# Binding a ribonuclease P protein, mutant by mutant

The target is the protein component of ribonuclease P, the enzyme that trims precursor tRNAs, from a Planctomycetales bacterium.

Target sequence: MATKEQRSTECCWIAMNSPPITTHRFGFDRRKRLRTREDFARVYQARIVKRAGPLRVYGKPNDCGYGRLGLSVSARVGNAVTRNKVKRMLRESFRLLQHDLPNGYDWIVVVSRHEPLELADYQRLLMSATQQLERQWNRAGS

The starting design is a helical minibinder of 93 residues: QSIFDKLKNVDDENKEEVFKEFNKEAEKYEDDEEKKDELLEEFKKVVKSSPKLKRIIEKMIKNPKLRIFLIALFMMGFGDPELLEEFYNELLN

Backbone model:
Amino acid sequence: MATKEQRSTECCWIAMNSPPITTHRFGFDRRKRLRTREDFARVYQARIVKRAGPLRVYGKPNDCGYGRLGLSVSARVGNAVTRNKVKRMLRESFRLLQHDLPNGYDWIVVVSRHEPLELADYQRLLMSATQQLERQWNRAGS
Amino acid sequence: QSIFDKLKNVDDENKEEVFKEFNKEAEKYEDDEEKKDELLEEFKKVVKSSPKLKRIIEKMIKNPKLRIFLIALFMMGFGDPELLEEFYNELLN
Repeated sequence: MATKEQRSTECCWIAMNSPPITTHRFGFDRRKRLRTREDFARVYQARIVKRAGPLRVYGKPNDCGYGRLGLSVSARVGNAVTRNKVKRMLRESFRLLQHDLPNGYDWIVVVSRHEPLELADYQRLLMSATQQLERQWNRAGS
Repeated sequence: QSIFDKLKNVDDENKEEVFKEFNKEAEKYEDDEEKKDELLEEFKKVVKSSPKLKRIIEKMIKNPKLRIFLIALFMMGFGDPELLEEFYNELLN
């Protein structure tokens, strides 16, 4: 259980409260979502962003030690049904990649107009962008 | 009192609180793009019918710190920061 000095962030609680029914190997629950305006502003204000096809990926190291994901899907992608499908595919892509992605980052994925892609394509684009973001942050920290 | 009634009555003193309430309403529907579309369309109607609210939004957009606040709200509540720019352009008409 996380200590009380970390109670103002949900990051620490997510690591300790993984759902017992899922395999945990590929679990990606709602606790790993960026949810507050303050979280989105913090990541956006860092201005560290990479483009991969129709995706613009913002990333910033966090203090909780696991990945969190926020999605911003443009209305120009399609109607609500189409946007829901794209959101589900991107969340599934992060779920499947969670052990391969840079550890301890908050990510925002902004999705521009495009024809919906296959799951594997979203995975490839996300890996490319997130690896570039990690390298950029590592250079900034040097 | 509905959130849209509060938006119609917004002023310089309560604007941040009222917009935080609007965002909390949008957060209820994080995975419901249809409800978010409904919220956004009603919001646009209220802004167009309320000169006071329109002026407050224009002031917030022109202030760099308040603009980032609005961008973050739109990214989280409606899932598209481009919607704020699109909305701002509509206000200019």

The site combines an arginine-rich surface of helices and loops with a hydrophobic patch around the target's Phe40 and Tyr44. Every structure and outcome below is a model's prediction, untested by experiment. All substitutions are in the binder, and each mutant is compared with the parent sequence, the best design up to that point.

## Mutant 1

Would glutamate 30 to methionine, together with leucine 73 to histidine, hurt the binder's predicted grip on the target?

Result: Yes, binding is expected to weaken. The parent's Glu30, in a loop, forms salt bridges with the target's Arg30, Arg33 and Arg35, while Leu73, in helix 5, only grazes target Arg37. The mutant cannot be placed reliably. Losing the negative charge is a plausible cause, but the two substitutions cannot be separated.

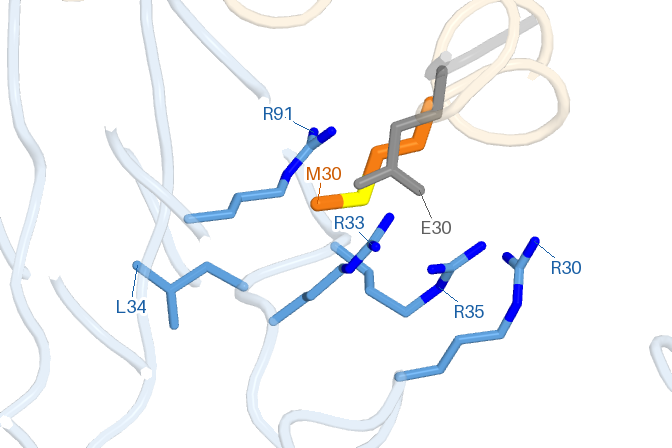
Glutamate 30 to methionine near target Arg30, Arg33, Arg35 and Arg91, with the old side chain gray, the new one orange and target residues blue. Only one of the repeated predictions is pictured each time, with dashes for its possible hydrogen bonds; the discussion ignores those that don't recur across predictions.

## Mutant 2

In predicted binding, is leucine 83 to phenylalanine an improvement or a regression over the parent sequence?

Result: A regression. Leu83, in binder helix 6, has no consistent contact with the target, yet the mutant finds no dependable binding mode. The contacts do not explain this; the larger ring may disturb the binder's own packing.

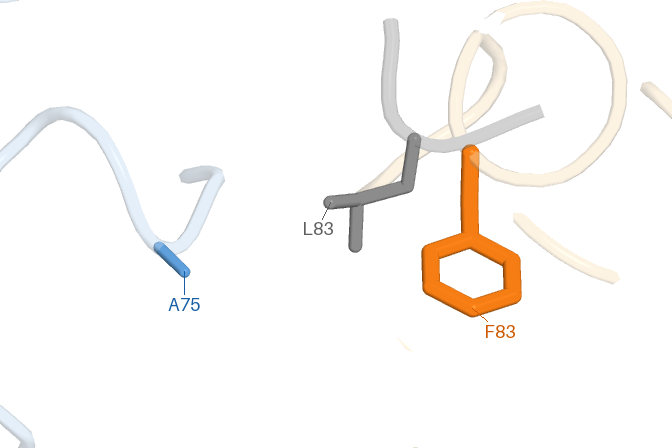
Leucine 83 to phenylalanine, with target Ala75.

## Mutant 3

Is predicted binding worse or better with phenylalanine 69 to tyrosine?

Result: Better, and this becomes the parent sequence. Both rings lie against target Arg37 from helix 5. The hydroxyl may suit these polar surroundings, though no new hydrogen bond appears. Binder Asp31 even loses its salt bridge to target Arg30, so the reason remains uncertain.

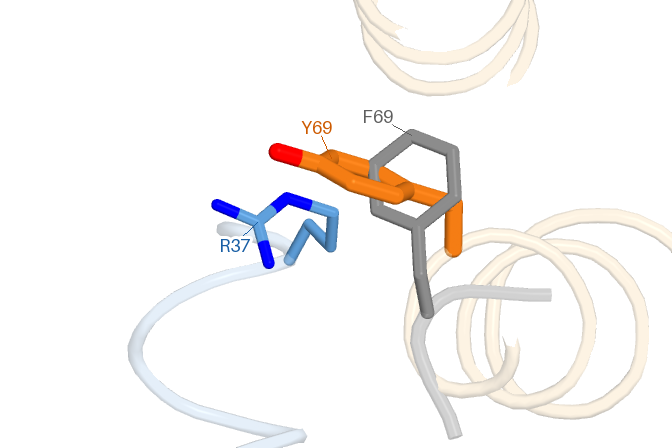
Phenylalanine 69 to tyrosine, with target Arg37.

## Mutant 4

How would you describe the predicted impact of glutamate 33 to aspartate on binding?

Result: Negative, most likely. From helix 3, Glu33 rests against the target's Ala80, Arg83 and Asn84 and forms salt bridges with its Arg83 and Lys87. Aspartate keeps the salt bridges but no longer nestles against Arg83, suggesting that length matters as well as charge.

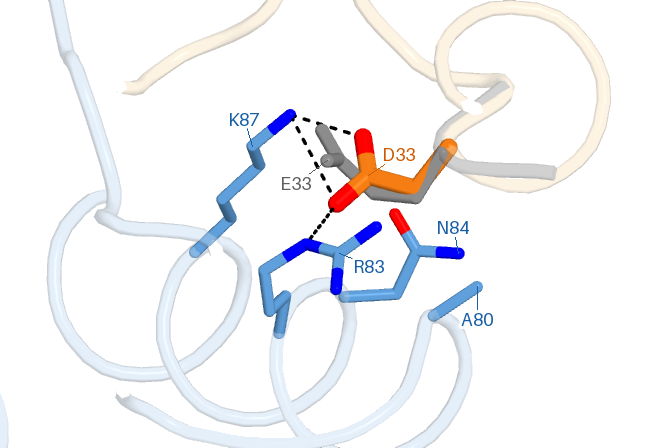
Glutamate 33 to aspartate, with target Ala80, Arg83, Asn84 and Lys87.

## Mutant 5

Would aspartate 37 to asparagine loosen the binder's modelled hold?

Result: Yes, it is predicted to weaken binding. Asp37, also in helix 3, forms a salt bridge with target Arg83, whereas asparagine offers only a hydrogen bond. Their shapes are nearly identical, so the missing charge is the likely cause.

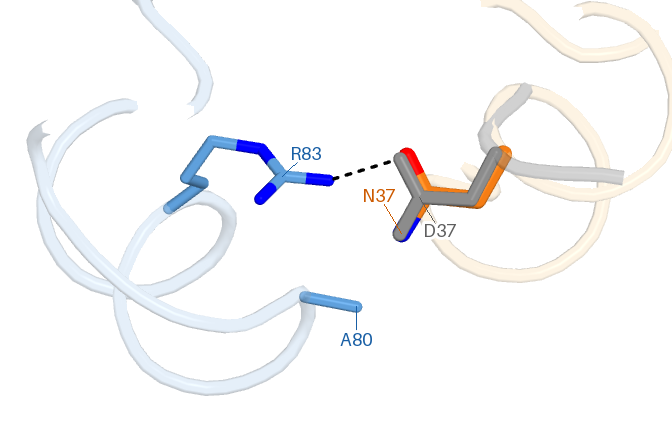
Aspartate 37 to asparagine, with target Ala80 and Arg83.

## Mutant 6

Is glutamate 33 to valine a predicted improvement or a regression?

Result: A regression. Valine still touches the target's Ala80 and Arg83 but gives up Asn84 and the salt bridges to Arg83 and Lys87. Taken with mutant 4, this suggests that the position needs both reach and negative charge.

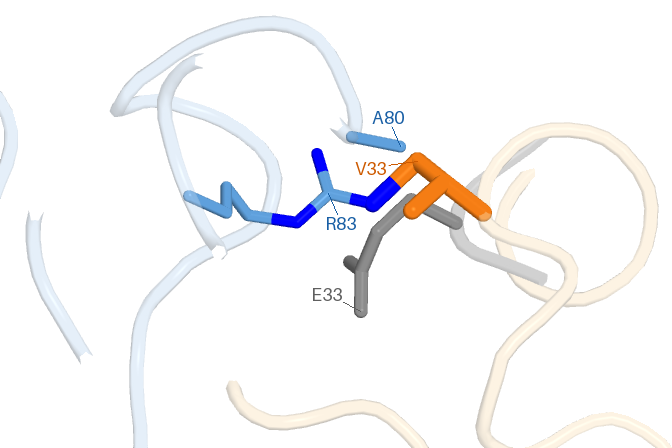
Glutamate 33 to valine near target Ala80 and Arg83, with the old binder laid onto the new pose.

## Mutant 7

Is computed binding worse or better with glycine 79 to methionine?

Result: Far worse. Gly79, in the loop after helix 5, makes backbone hydrogen bonds with the target's Ser72 and Val73. With methionine, no trustworthy complex emerges. Glycine's flexibility and tiny size probably let this loop approach the target's strand.

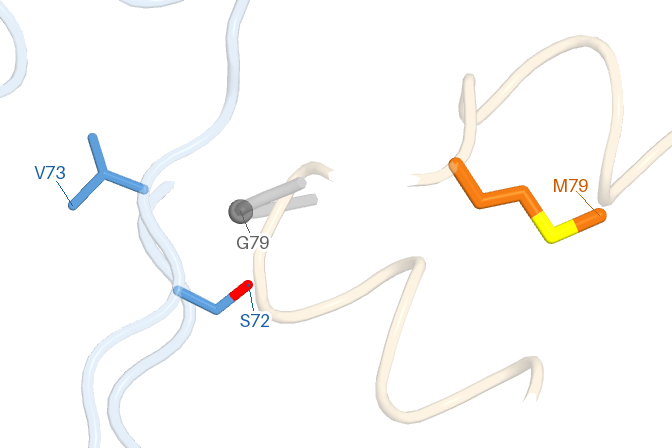
Glycine 79 to methionine near target Ser72 and Val73, laid onto the earlier design's pose.

## Mutant 8

What is the predicted impact of lysine 36 to tryptophan combined with methionine 76 to threonine?

Result: Strongly negative, most likely. Binder Lys36, in helix 3, sits near the like-charged target Lys87. Binder Met76, in helix 5, fits against the target's Thr36, Arg37 and Phe40. The mutant has no reliable placement. Threonine may be too short or tryptophan too bulky, but neither is tested alone.

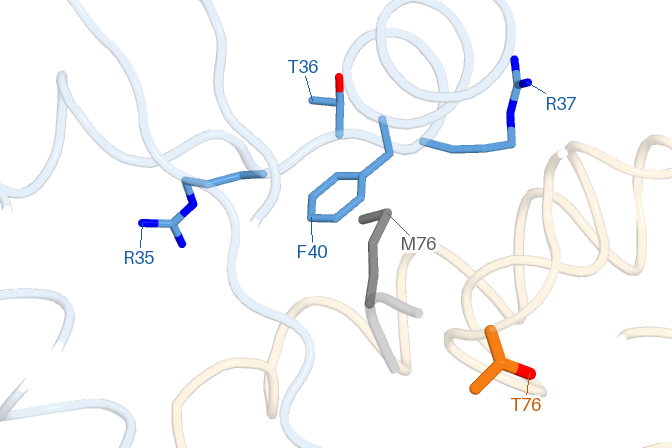
Methionine 76 to threonine near target Thr36, Arg37 and Phe40, laid onto the earlier design's pose.

## Mutant 9

Would glutamate 86 to glutamine hurt the predicted grip?

Result: No, binding is expected to hold about steady, and the parent sequence is kept. Glu86, in helix 6, forms a salt bridge with target Arg76, which glutamine merely brushes. This pairing seems to contribute little.

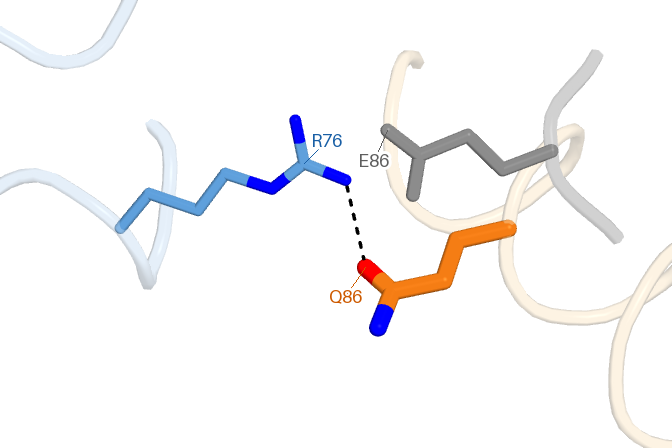
Glutamate 86 to glutamine, with target Arg76.

## Mutant 10

In modelled binding, is methionine 75 to leucine an improvement or a regression?

Result: An improvement, which is carried forward. Like methionine, leucine reaches from helix 5 to the target's Phe40 and Tyr44 and keeps a backbone hydrogen bond with its Ser72, though contact with its Ile108 lapses. Binder Phe74 gains a backbone hydrogen bond with that serine, and binder Pro81 moves from target Val110 to Tyr44. The more compact, less flexible leucine may seat better on the aromatic patch.

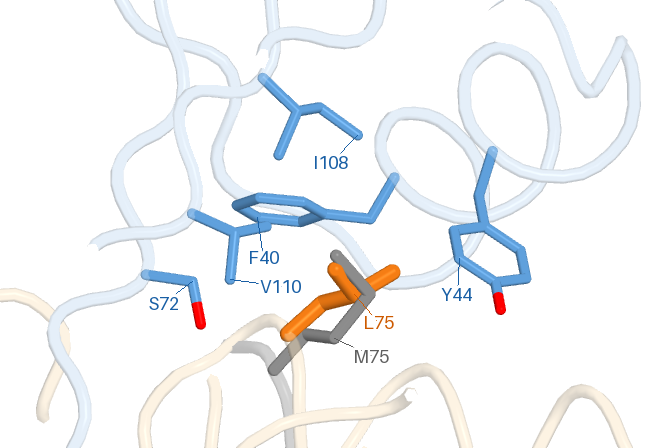
Methionine 75 to leucine, with target Phe40, Tyr44, Ser72 and Ile108.

## Mutant 11

Is predicted binding worse or better with alanine 72 to isoleucine?

Result: Better, and it joins the parent sequence. Ala72, in helix 5, touches only target Arg37, while isoleucine also reaches the target's Phe40 and Ala41. The larger hydrophobic side chain probably fills space that alanine leaves empty.

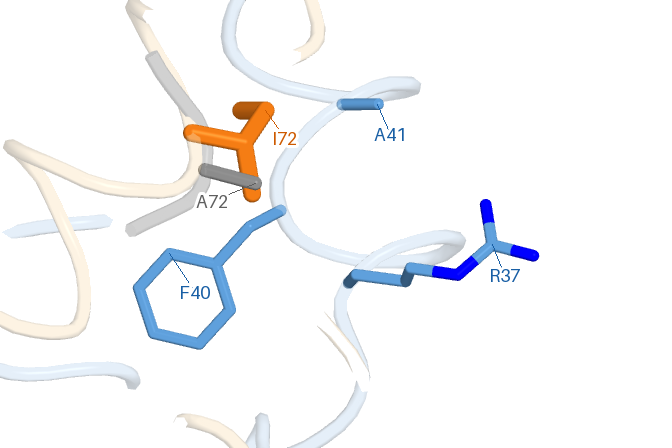
Alanine 72 to isoleucine, with target Arg37, Phe40 and Ala41.

## Mutant 12

How would you describe the computed impact of asparagine 23 to serine?

Result: Strongly negative, most likely. Asn23, in helix 2, leans on target Arg37, and serine makes no lasting contact in this mutant. The binder's distant Asp80 also loses a salt bridge to target Arg56. The interface may have shifted more widely, since the local loss hardly explains so large an effect.

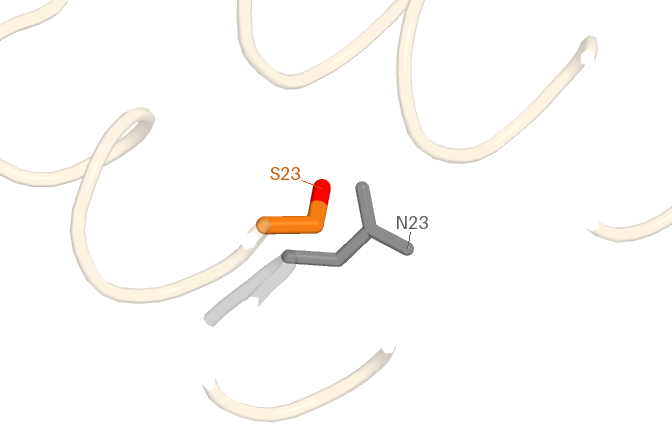
Asparagine 23 to serine, with the old binder laid onto the new pose and no target residue close enough to draw.

## Mutant 13

Would glutamate 33 to aspartate, paired with phenylalanine 78 to proline, hurt the modelled grip?

Result: Yes, binding is predicted to weaken greatly. The parent's Glu33 engages the target's Arg83 and Lys87, while Phe78, at the end of helix 5, only skims target Ala75. No dependable complex forms in the model. Aspartate is already unfavorable in mutant 4, and proline may add backbone strain, but their shares are unclear.

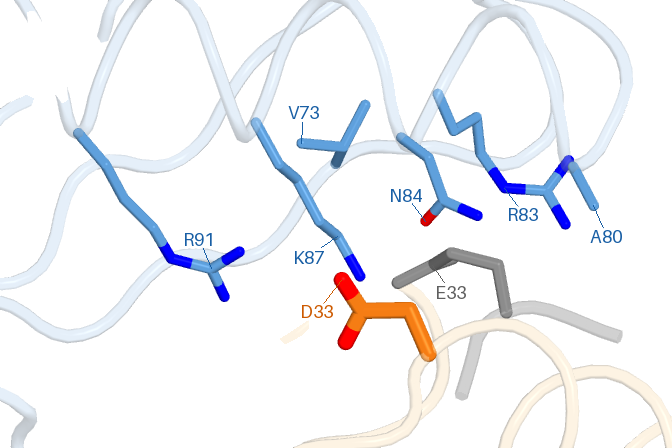
Glutamate 33 to aspartate, with target Ala80, Arg83, Asn84 and Lys87.

## Mutant 14

Is phenylalanine 78 to proline alone a predicted improvement or a regression?

Result: A large regression. Proline gives up only a glancing contact with target Ala75, but the binder shifts position, and its Ile68 and Ile72 lose the target's Gln45 and Ala41, respectively. Proline restricts the backbone and lacks an amide hydrogen, so it probably distorts the helix end just before binder Gly79.

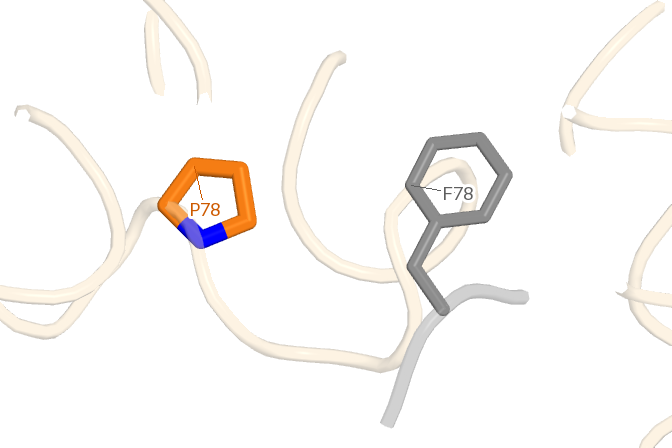
Phenylalanine 78 to proline, with the old binder laid onto the new pose and no target residue close enough to draw.

## Mutant 15

Is modelled binding worse or better with phenylalanine 78 to proline plus aspartate 80 to serine?

Result: Far worse. The parent's Asp80, in the loop beyond Phe78, forms a salt bridge with target Arg56 and touches target Ser74. The mutant's position cannot be predicted reliably. Proline alone is predicted to be very damaging, so this says little about serine.

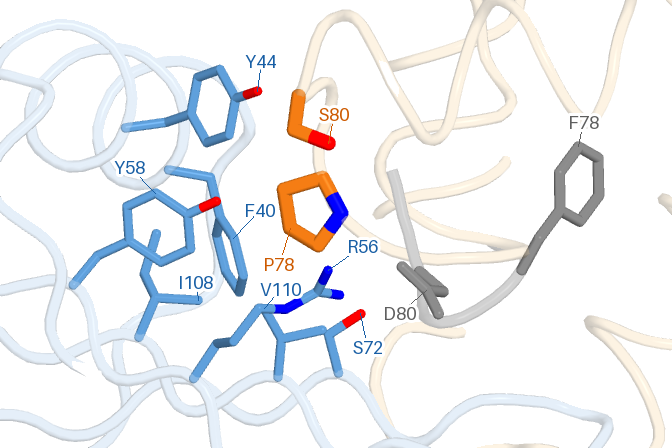
Phenylalanine 78 to proline and aspartate 80 to serine near target Tyr44, Arg56 and Ser72, laid onto the earlier design's pose.

## Mutant 16

What is the predicted impact of asparagine 23 to serine together with glutamate 58 to arginine?

Result: Positive, most likely, and both enter the parent sequence. This time Ser23 keeps asparagine's contact with target Arg37, and binder Lys20 joins it. Position 58, in helix 4, has no regular target contact before or after. Since only Arg58 distinguishes this from mutant 12, it appears to help indirectly alongside serine, though the contacts do not show how.

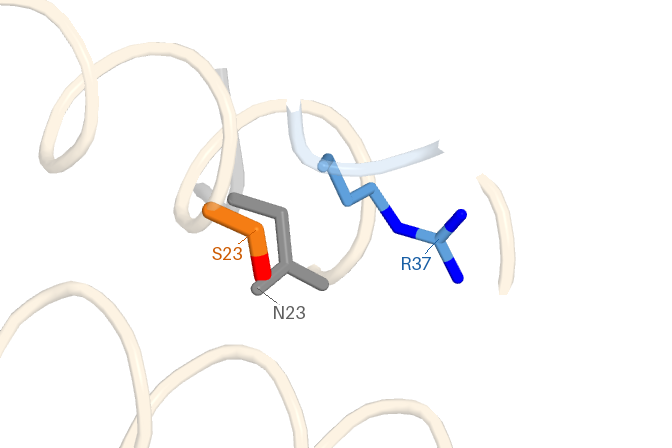
Asparagine 23 to serine, with target Arg37.

## Mutant 17

Would aspartate 80 to serine alone hurt the predicted grip?

Result: Yes, binding is expected to weaken. Serine stays against target Ser74 and adds a backbone hydrogen bond with target Ser72, but loses the salt bridge to the target's Arg56 and contact with its Val110. The new bond apparently cannot make up for these losses.

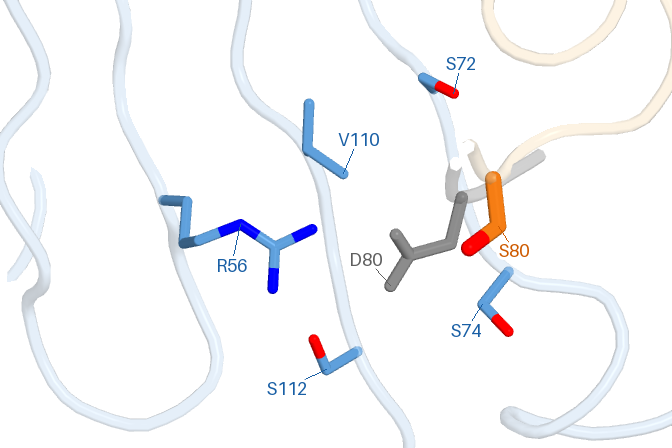
Aspartate 80 to serine, with target Arg56, Ser72, Ser74 and Val110.

## Mutant 18

In computed binding, is glutamate 82 to aspartate an improvement or a regression?

Result: A regression. Glu82, in helix 6, both lies along target Arg56 and forms a salt bridge with it. Aspartate keeps only the salt bridge, and binder Leu75 slips off target Tyr44. As at position 33, glutamate's extra length seems useful.

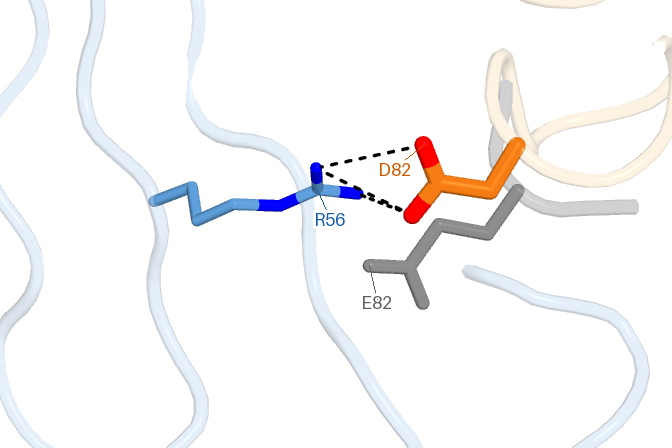
Glutamate 82 to aspartate, with target Arg56.

## The best design

Mutant 16 is the best overall and is predicted to bind far better than the starting design. It carries phenylalanine 69 to tyrosine, methionine 75 to leucine, alanine 72 to isoleucine, asparagine 23 to serine and glutamate 58 to arginine.

Final sequence: QSIFDKLKNVDDENKEEVFKEFSKEAEKYEDDEEKKDELLEEFKKVVKSSPKLKRIIRKMIKNPKLRIYLIILFLMGFGDPELLEEFYNELLN

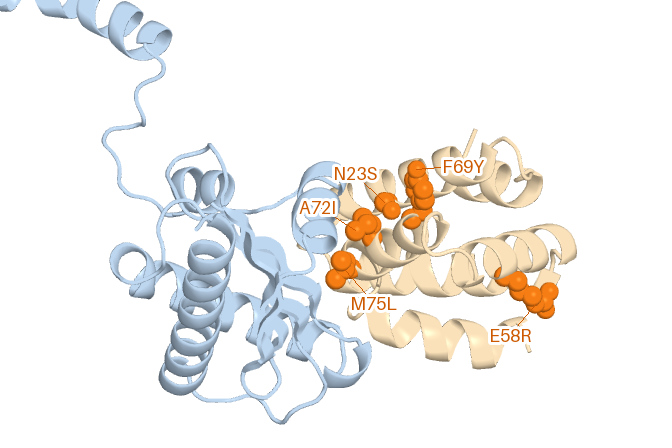
The final complex, with the target pale blue, the binder pale orange and side chains that differ from the start as orange spheres.

## What this target wants

The predictions favor a snug, largely hydrophobic face on binder helix 5: Tyr69 against target Arg37, and Ile72 and Leu75 on the target's Phe40, Ala41 and Tyr44 patch. Binder Ile68, Ile71 and Met76 complete this face, though none is tested alone.

Around it, they favor acidic side chains facing the target's basic ones. Binder Glu33 and Asp37 meet the target's Arg83 and Lys87, while binder Asp80 and Glu82 meet its Arg56. Positions 33 and 82 prefer glutamate's length. Binder Glu30 and Asp31 pair with the target's Arg33 and Arg91, although their individual value is unproven, and the charge at binder position 86 appears dispensable.

The predictions also favor keeping binder Gly79 against the target's strand. They argue against bulk there, proline at binder position 78, phenylalanine at 83, and serine at 23 unless arginine at 58 accompanies it.